Interviewer: A tryptophan near the end of the target's chain marks this site, alongside leucines, a phenylalanine and several charged residues. The target is a MoaD/ThiS family protein from unclassified candidate division NC10.

Its sequence is: MARVRFLGLVRDWMRCSSLEADADSLREILRAMREKGGWRLEEKAFRNGDRPIPEMEFLVNGHNVRFLQGVDTALKPEDEVVVFLHRSWAEVPFM

The starting minibinder, 63 residues long, is: MEHEPFVRAMVNIIRGSRAVIAATSSEKLKAKHQSYINDLSEYIAEMAEKSPEFRKFLDEILA

Predicted structure:
């Protein structure tokens, strides 16, 4: 099973530090995230039902998926997926 | 190079959390942000050990 690691704010949104998924692609990882995180995660992190917000970054074995096949990036059981929010706390407008 | 943008993003998140810790009197908020720093620092250390390229960009950003 592929291991998914949640860093920073995404960890808080998911309410866990990791999950393991029997997934053949990043698209299936996204589905697993929505199932685990529920409506609270979906409200913060997804748009139009199933599209992650553009600030959310996905790394497969340290490689950003936008340089791979995006949500269709293939996964193997030994792969590690890391998810974090591409946004500094200092950039949050709420003071 | 694909590593530089996300290495920079991770370092910026750490710096932002350090700024929050320095600015707040809330022990709960300090602990939360310290845990974000710990998570990212652990991942960064793992990647720097596995990847000389990652280590090189990390050193450049921290310089």
């Amino acid at each position: 099973m592929a291991r998914v690691r949640f860093l920073g704010l995404v960890r808080d949104w998911m309410r866990c530090s990791s999950l393991e998924a029997d997934a053949d692609s990043l698209r299936e990882i996204l589905r697993a995230m929505r199932e685990k995180g529920g409506w609270r995660l979906e409200e913060k992190a997804f748009r139009n039902g199933d599209r992650p917000i553009p600030e959310m970054e996905f790394l497969v074995n340290g490689h950003n998926v936008r340089f791979l096949q995006g949500v269709d990036t293939a996964l193997k059981p030994e792969d590690e997926v890391v998810v974090f929010l591409h946004r500094s706390w200092a950039e949050v407008p709420f003071m | 190079m694909e590593h530089e943008p996300f290495v920079r993003a991770m370092v910026n998140i750490i710096r932002g959390s350090r700024a929050v810790i320095a600015a707040t009197s809330s022990e709960k908020l300090k602990a939360k942000h310290q845990s974000y720093i710990n998570d990212l620092s652990e991942y960064i250390a793992e990647m720097a050990e596995k990847s000389p390229e990652f280590r090189k960009f990390l050193d450049e950003i921290l310089a």

What kind of evidence do we have?

Designer: Every structure and binding outcome here is computed, and none is measured. In the starting model, the binder's first helix lies against target L59, F84 and H86, while its second runs from the tryptophan, target W89, past R11 and L7 to R5. Each binder mutant is compared with the current lead, initially this starting design.

Interviewer: Should I worry that F54W might wreck binding?

Designer: No, predicted binding is about the same, so the lead keeps F54. This residue in the binder's third helix has no steady contact with the target, and the larger tryptophan only grazes target G62.

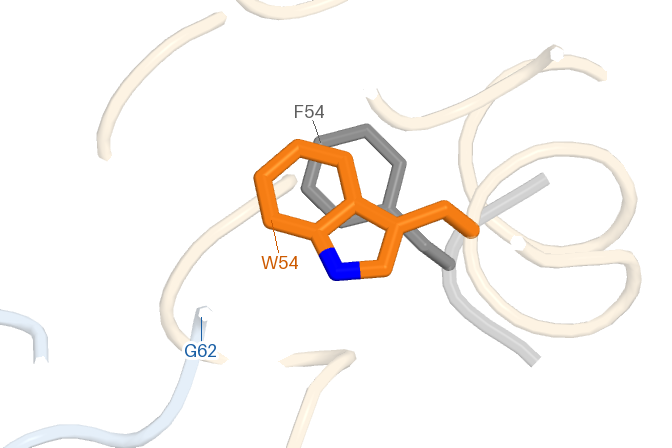
F54W near target G62, with the old side chain in gray, the new one in orange and the target in blue. These views use one predicted model apiece and draw its polar contacts as dashes; some don't hold up in repeat predictions, and the text doesn't count them.

Interviewer: Is Y36Q worth synthesizing if I want tighter binding?

Designer: No, it is expected to bind worse. Y36, on the binder's second helix, rests against target G8, L9, D12 and W89 and hydrogen-bonds to D12. The mutant cannot be placed reliably, so its contacts are unknown. Glutamine can hydrogen-bond, but probably cannot replace the ring's broad surface.

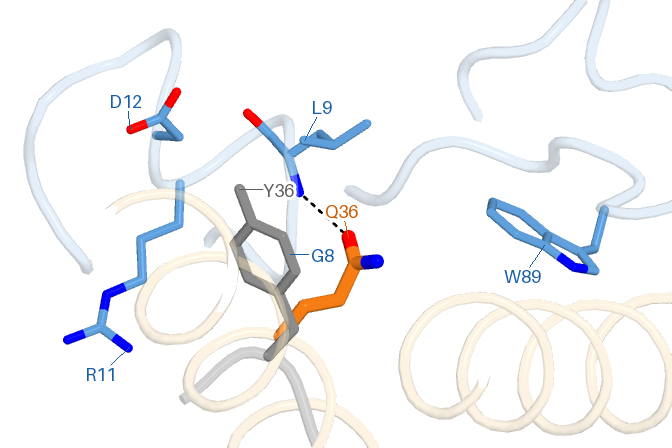
Y36Q with target G8, L9, R11, D12 and W89.

Interviewer: Would you class binding with E2Q as increased, decreased or unchanged?

Designer: Essentially unchanged in the prediction, so E2 stays. This binder loop residue hydrogen-bonds to target H63 and leans on H63 and F67. Glutamine holds no lasting contact, which suggests those interactions contribute little.

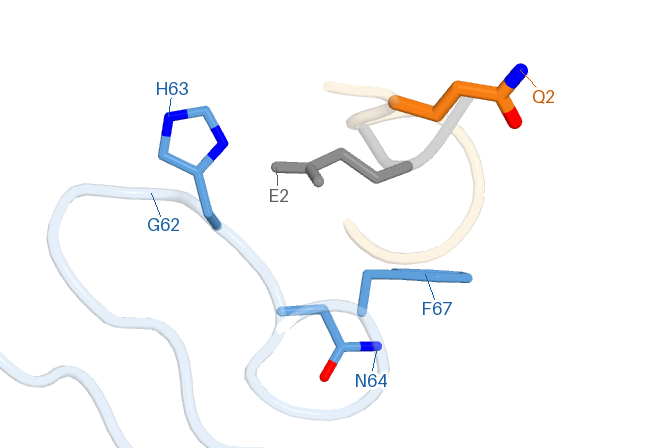
E2Q with target G62, H63, N64 and F67.

Interviewer: Does S35W do anything to binding at all?

Designer: Yes, it weakens predicted binding. S35, on the binder's second helix, hydrogen-bonds to target R11. With tryptophan there is no trustworthy bound arrangement, so I can only infer that a bulky ring is a poor substitute for that small polar contact.

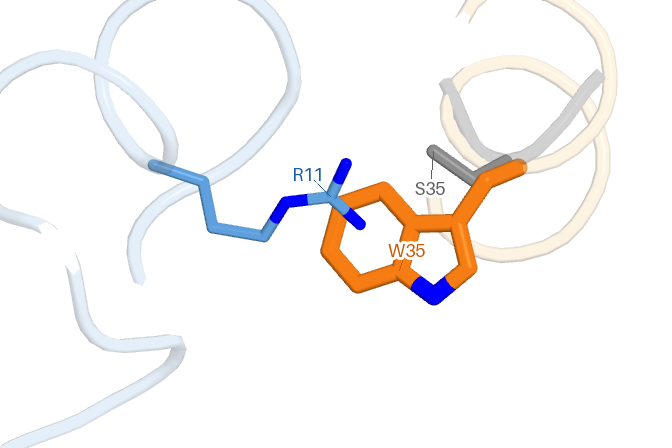
S35W laid onto the earlier design's pose, beside target R11.

Interviewer: Does Y43T compromise binding relative to the current lead?

Designer: Yes, it is predicted to. Farther along the same helix, binder Y43 covers a hydrophobic patch formed by target L7, L59 and V82. The mutant's placement is uncertain, but threonine is plausibly too short to span that patch.

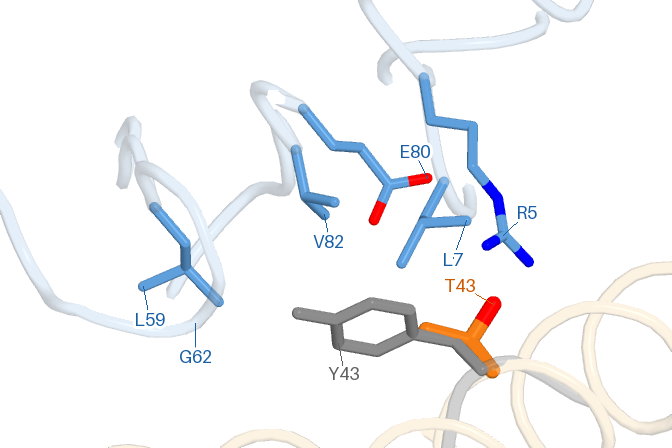
Y43T laid onto the earlier design's pose, near target L7, L59 and V82.

Interviewer: I'm worried F6T could damage binding. Should I be?

Designer: No, it is predicted to enhance it, and this mutant becomes the current lead. On the binder's first helix, F6 touches target L59 and F84, whereas threonine keeps only L59. Elsewhere, binder D39 gains contact with target L7. A smaller residue may let the helices settle better, though the local contacts don't explain the gain.

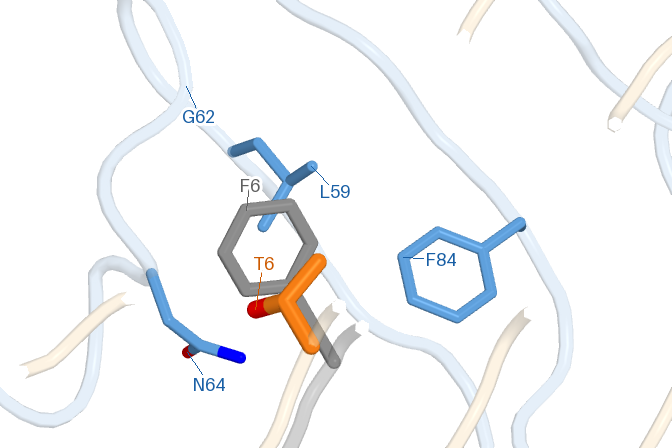
F6T with target L59, G62, N64 and F84.

Interviewer: Would I13F be worth making for tighter binding?

Designer: No, modelled binding is worse. In the lead, I13 on the binder's first helix sits against target F84. Phenylalanine meets target L85 and R87 instead, while binder A9 picks up F84 and binder D39 loses target L7. The larger ring may nudge the binder out of position.

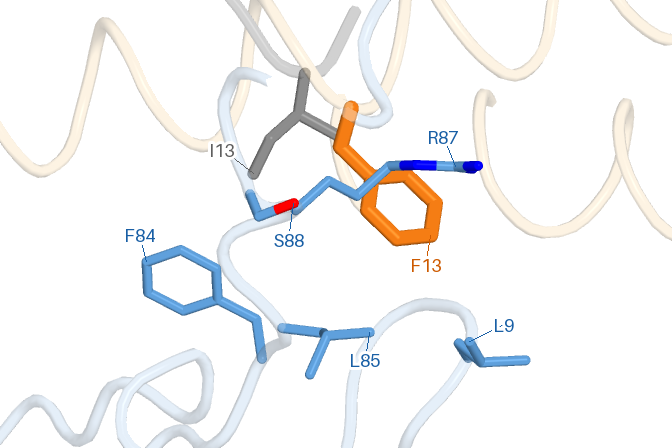
I13F with target L9, F84, L85, R87 and S88.

Interviewer: How do you classify the effect of M47N on binding?

Designer: Decreased, by the prediction. M47, late in the binder's second helix, lies against target G62. Asparagine finds no stable partner, and binder D39 again loses target L7. Glycine leaves its backbone exposed, and a long, flexible methionine probably covers it better than a short polar amide.

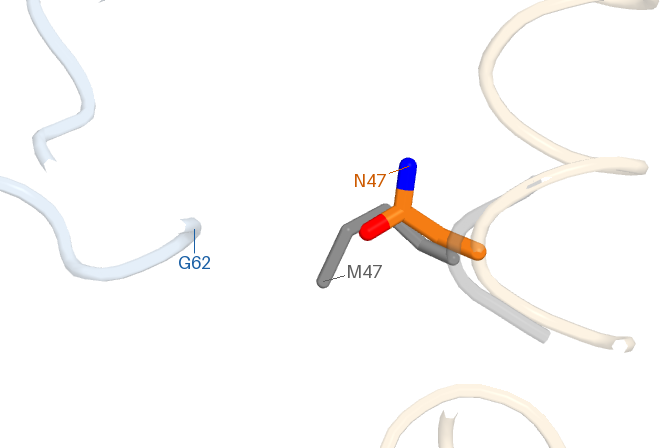
M47N beside target G62.

Interviewer: With F6T in place, does Y43T affect binding?

Designer: Yes, it weakens computed binding here too. In this lead, binder Y43 reaches target R5, L7, L59 and V82, but threonine retains only L7 and V82. Hydrogen bonds from binder Y36 to target D12 and from binder D39 to the target's G8 backbone also disappear. New contacts, including a salt bridge from binder K50 to target E80, apparently don't compensate.

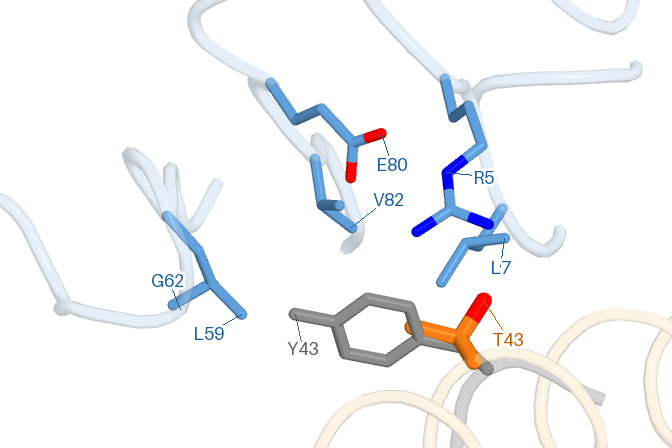
Y43T with target R5, L7, L59, G62, E80 and V82.

Interviewer: Does E42Q cost any binding against the current lead?

Designer: No, the predictions roughly match, and E42 is retained. Either side chain on the binder's second helix only brushes target R5, so the negative charge seems to matter little.

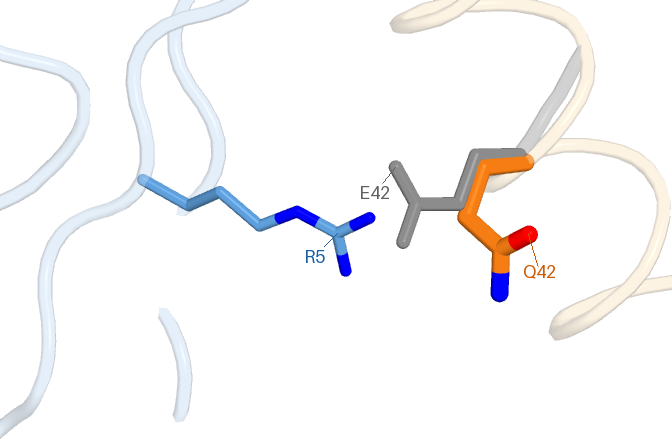
E42Q beside target R5.

Interviewer: Is there reason to fear that L40F spoils binding?

Designer: No, predicted binding improves greatly, and the current lead becomes F6T+L40F. In the middle of the binder's second helix, leucine contacts only target L7. Phenylalanine keeps that contact and extends to target G8 and F84. A flat ring plausibly fits the surface beside the glycine better than a branched side chain.

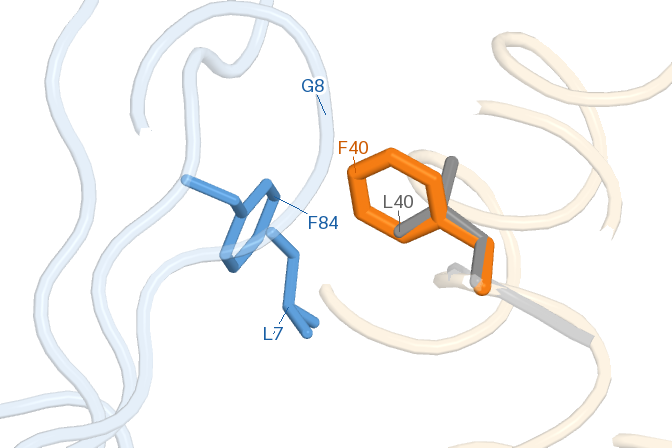
L40F with target L7, G8 and F84.

Interviewer: If tighter binding is the goal, does Y36V merit synthesis?

Designer: No, it is predicted to bind less well. Valine just skims target G8, giving up the tyrosine's packing against target L9, D12 and W89 and its hydrogen bond to D12. Binder F40 also loses target G8. As with glutamine, the missing ring is a likely cause.

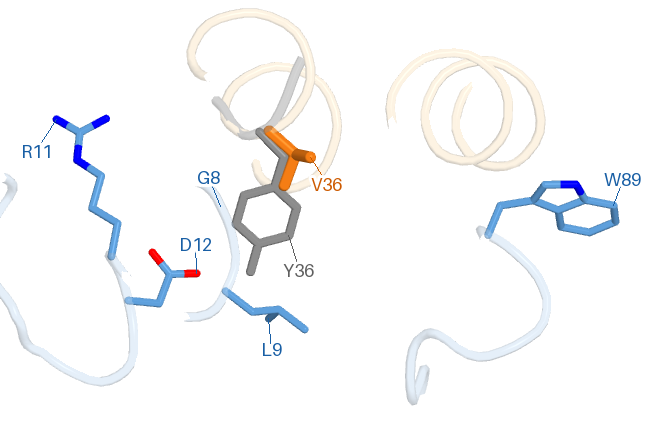
Y36V with target G8, L9, R11, D12 and W89.

Interviewer: On this lead, does F54W leave binding increased, decreased or unchanged?

Designer: Increased, in the model, making F6T+L40F+F54W the current lead. Where phenylalanine has no steady contact, tryptophan lightly touches target L59 and G62. Meanwhile binder H3 gains packing with target H63, and binder T6 hydrogen-bonds to target N64 and meets F84. The benefit may therefore be indirect. Since this mutation is neutral in the starting design, it seems to depend on one or both earlier changes.

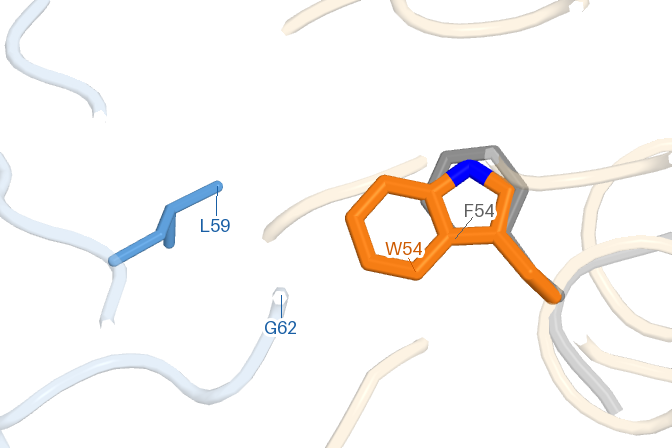
F54W with target L59 and G62.

Interviewer: Does D39V make any difference?

Designer: Yes, binding is expected to weaken. D39, on the binder's second helix, forms a salt bridge with target R11 and hydrogen-bonds to the target's G8 backbone. Valine preserves the packing against target L7 and R11 but can make neither polar interaction, and binder S35 loses its hydrogen bond to R11. Packing alone appears insufficient here.

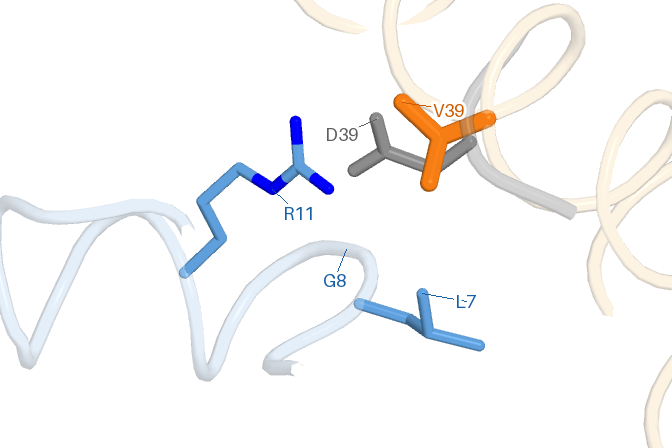
D39V with target L7, G8 and R11.

Interviewer: Is binding compromised by Y43S, compared with the current lead?

Designer: Yes, the prediction is worse. Tyrosine's packing across target L7, L59 and V82 gives way to glancing contacts with R5, L7 and V82. Binder M47 now meets target L59, G62 and V82, but binder Y36 loses target L9 and binder D39 no longer packs against target R11. Like threonine, serine seems too small.

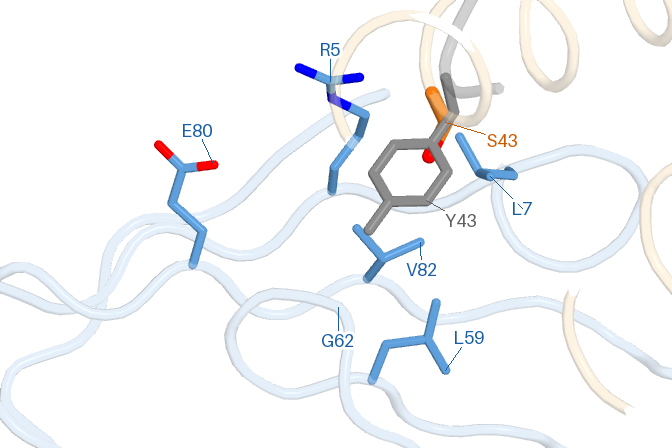
Y43S with target R5, L7, L59, G62, E80 and V82.

Interviewer: Should K32R make me nervous about binding?

Designer: No, it seems to leave predicted binding alone, so K32 stays. Lysine and arginine are both positive, and from this spot on the binder's second helix each makes only faint contact with target D12.

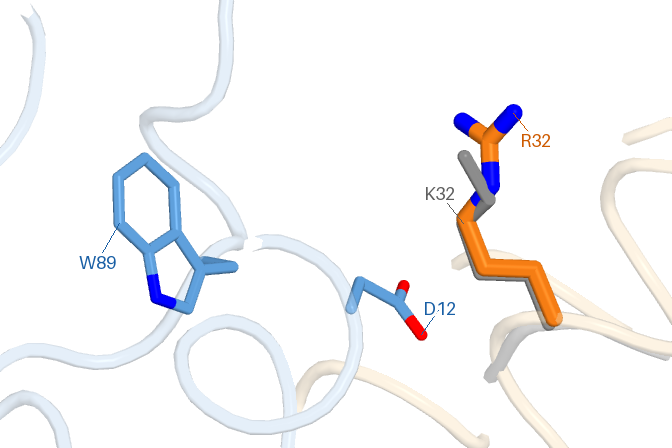
K32R with target D12 and W89.

Interviewer: Is F40P worth synthesizing for a tighter binder?

Designer: No, it is predicted to bind far worse. Proline removes the ring that lies on target L7, G8 and F84, and its missing backbone amide hydrogen may also disrupt the binder's second helix. No dependable bound structure emerges to separate those explanations.

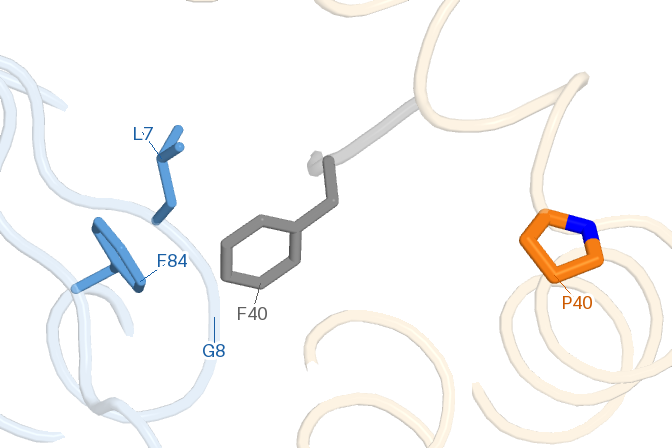
F40P laid onto the earlier design's pose, with target L7, G8 and F84.

Interviewer: Where does F40H fall: increased, decreased or unchanged binding?

Designer: About unchanged, as computed, so the lead keeps F40. Histidine holds target L7 but loses G8 and F84, while binder W54 settles against target L59. That may compensate, or a flat ring at binder position 40 may matter more than those particular contacts.

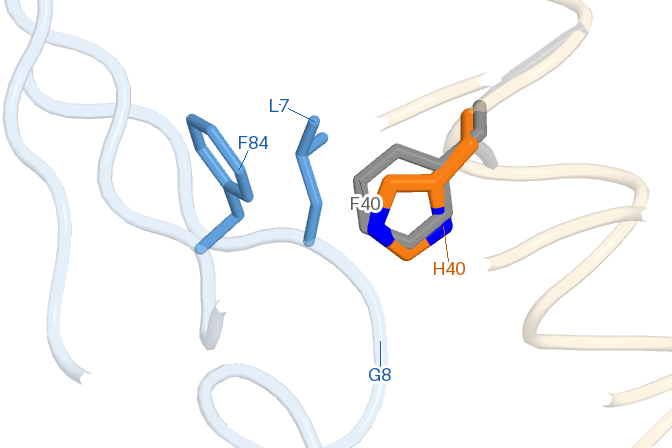
F40H with target L7, G8 and F84.

Interviewer: Which design comes out best overall?

Designer: F6T+L40F+F54W, which is predicted to bind far better than the start and has a confidently modelled interface.

Its sequence is: MEHEPTVRAMVNIIRGSRAVIAATSSEKLKAKHQSYINDFSEYIAEMAEKSPEWRKFLDEILA

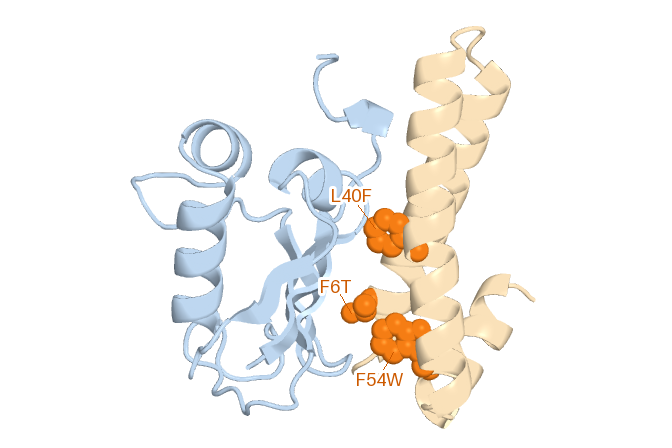
The whole final complex, with the target in pale blue, the binder in pale orange and the side chains changed by F6T+L40F+F54W as orange spheres.

Interviewer: So what does this target want from a binder?

Designer: The predictions favor a row of aromatic residues on the binder's second helix: tyrosine at 36 against target D12 and W89, phenylalanine or histidine at 40 against target L7, and tyrosine at 43 across target L7, L59 and V82. Beside that row, they favor binder S35 and D39 as polar partners for target R11.

Elsewhere on the binder, they prefer threonine at 6 and isoleucine at 13 to phenylalanine, methionine to asparagine at 47, and tryptophan at 54 once T6 and F40 are present. Conservative mutations at 2, 32 and 42 make little difference. They argue against giving up the ring at 36 or 43, putting tryptophan at 35, trading the charge at 39 for valine and, especially, placing proline at 40.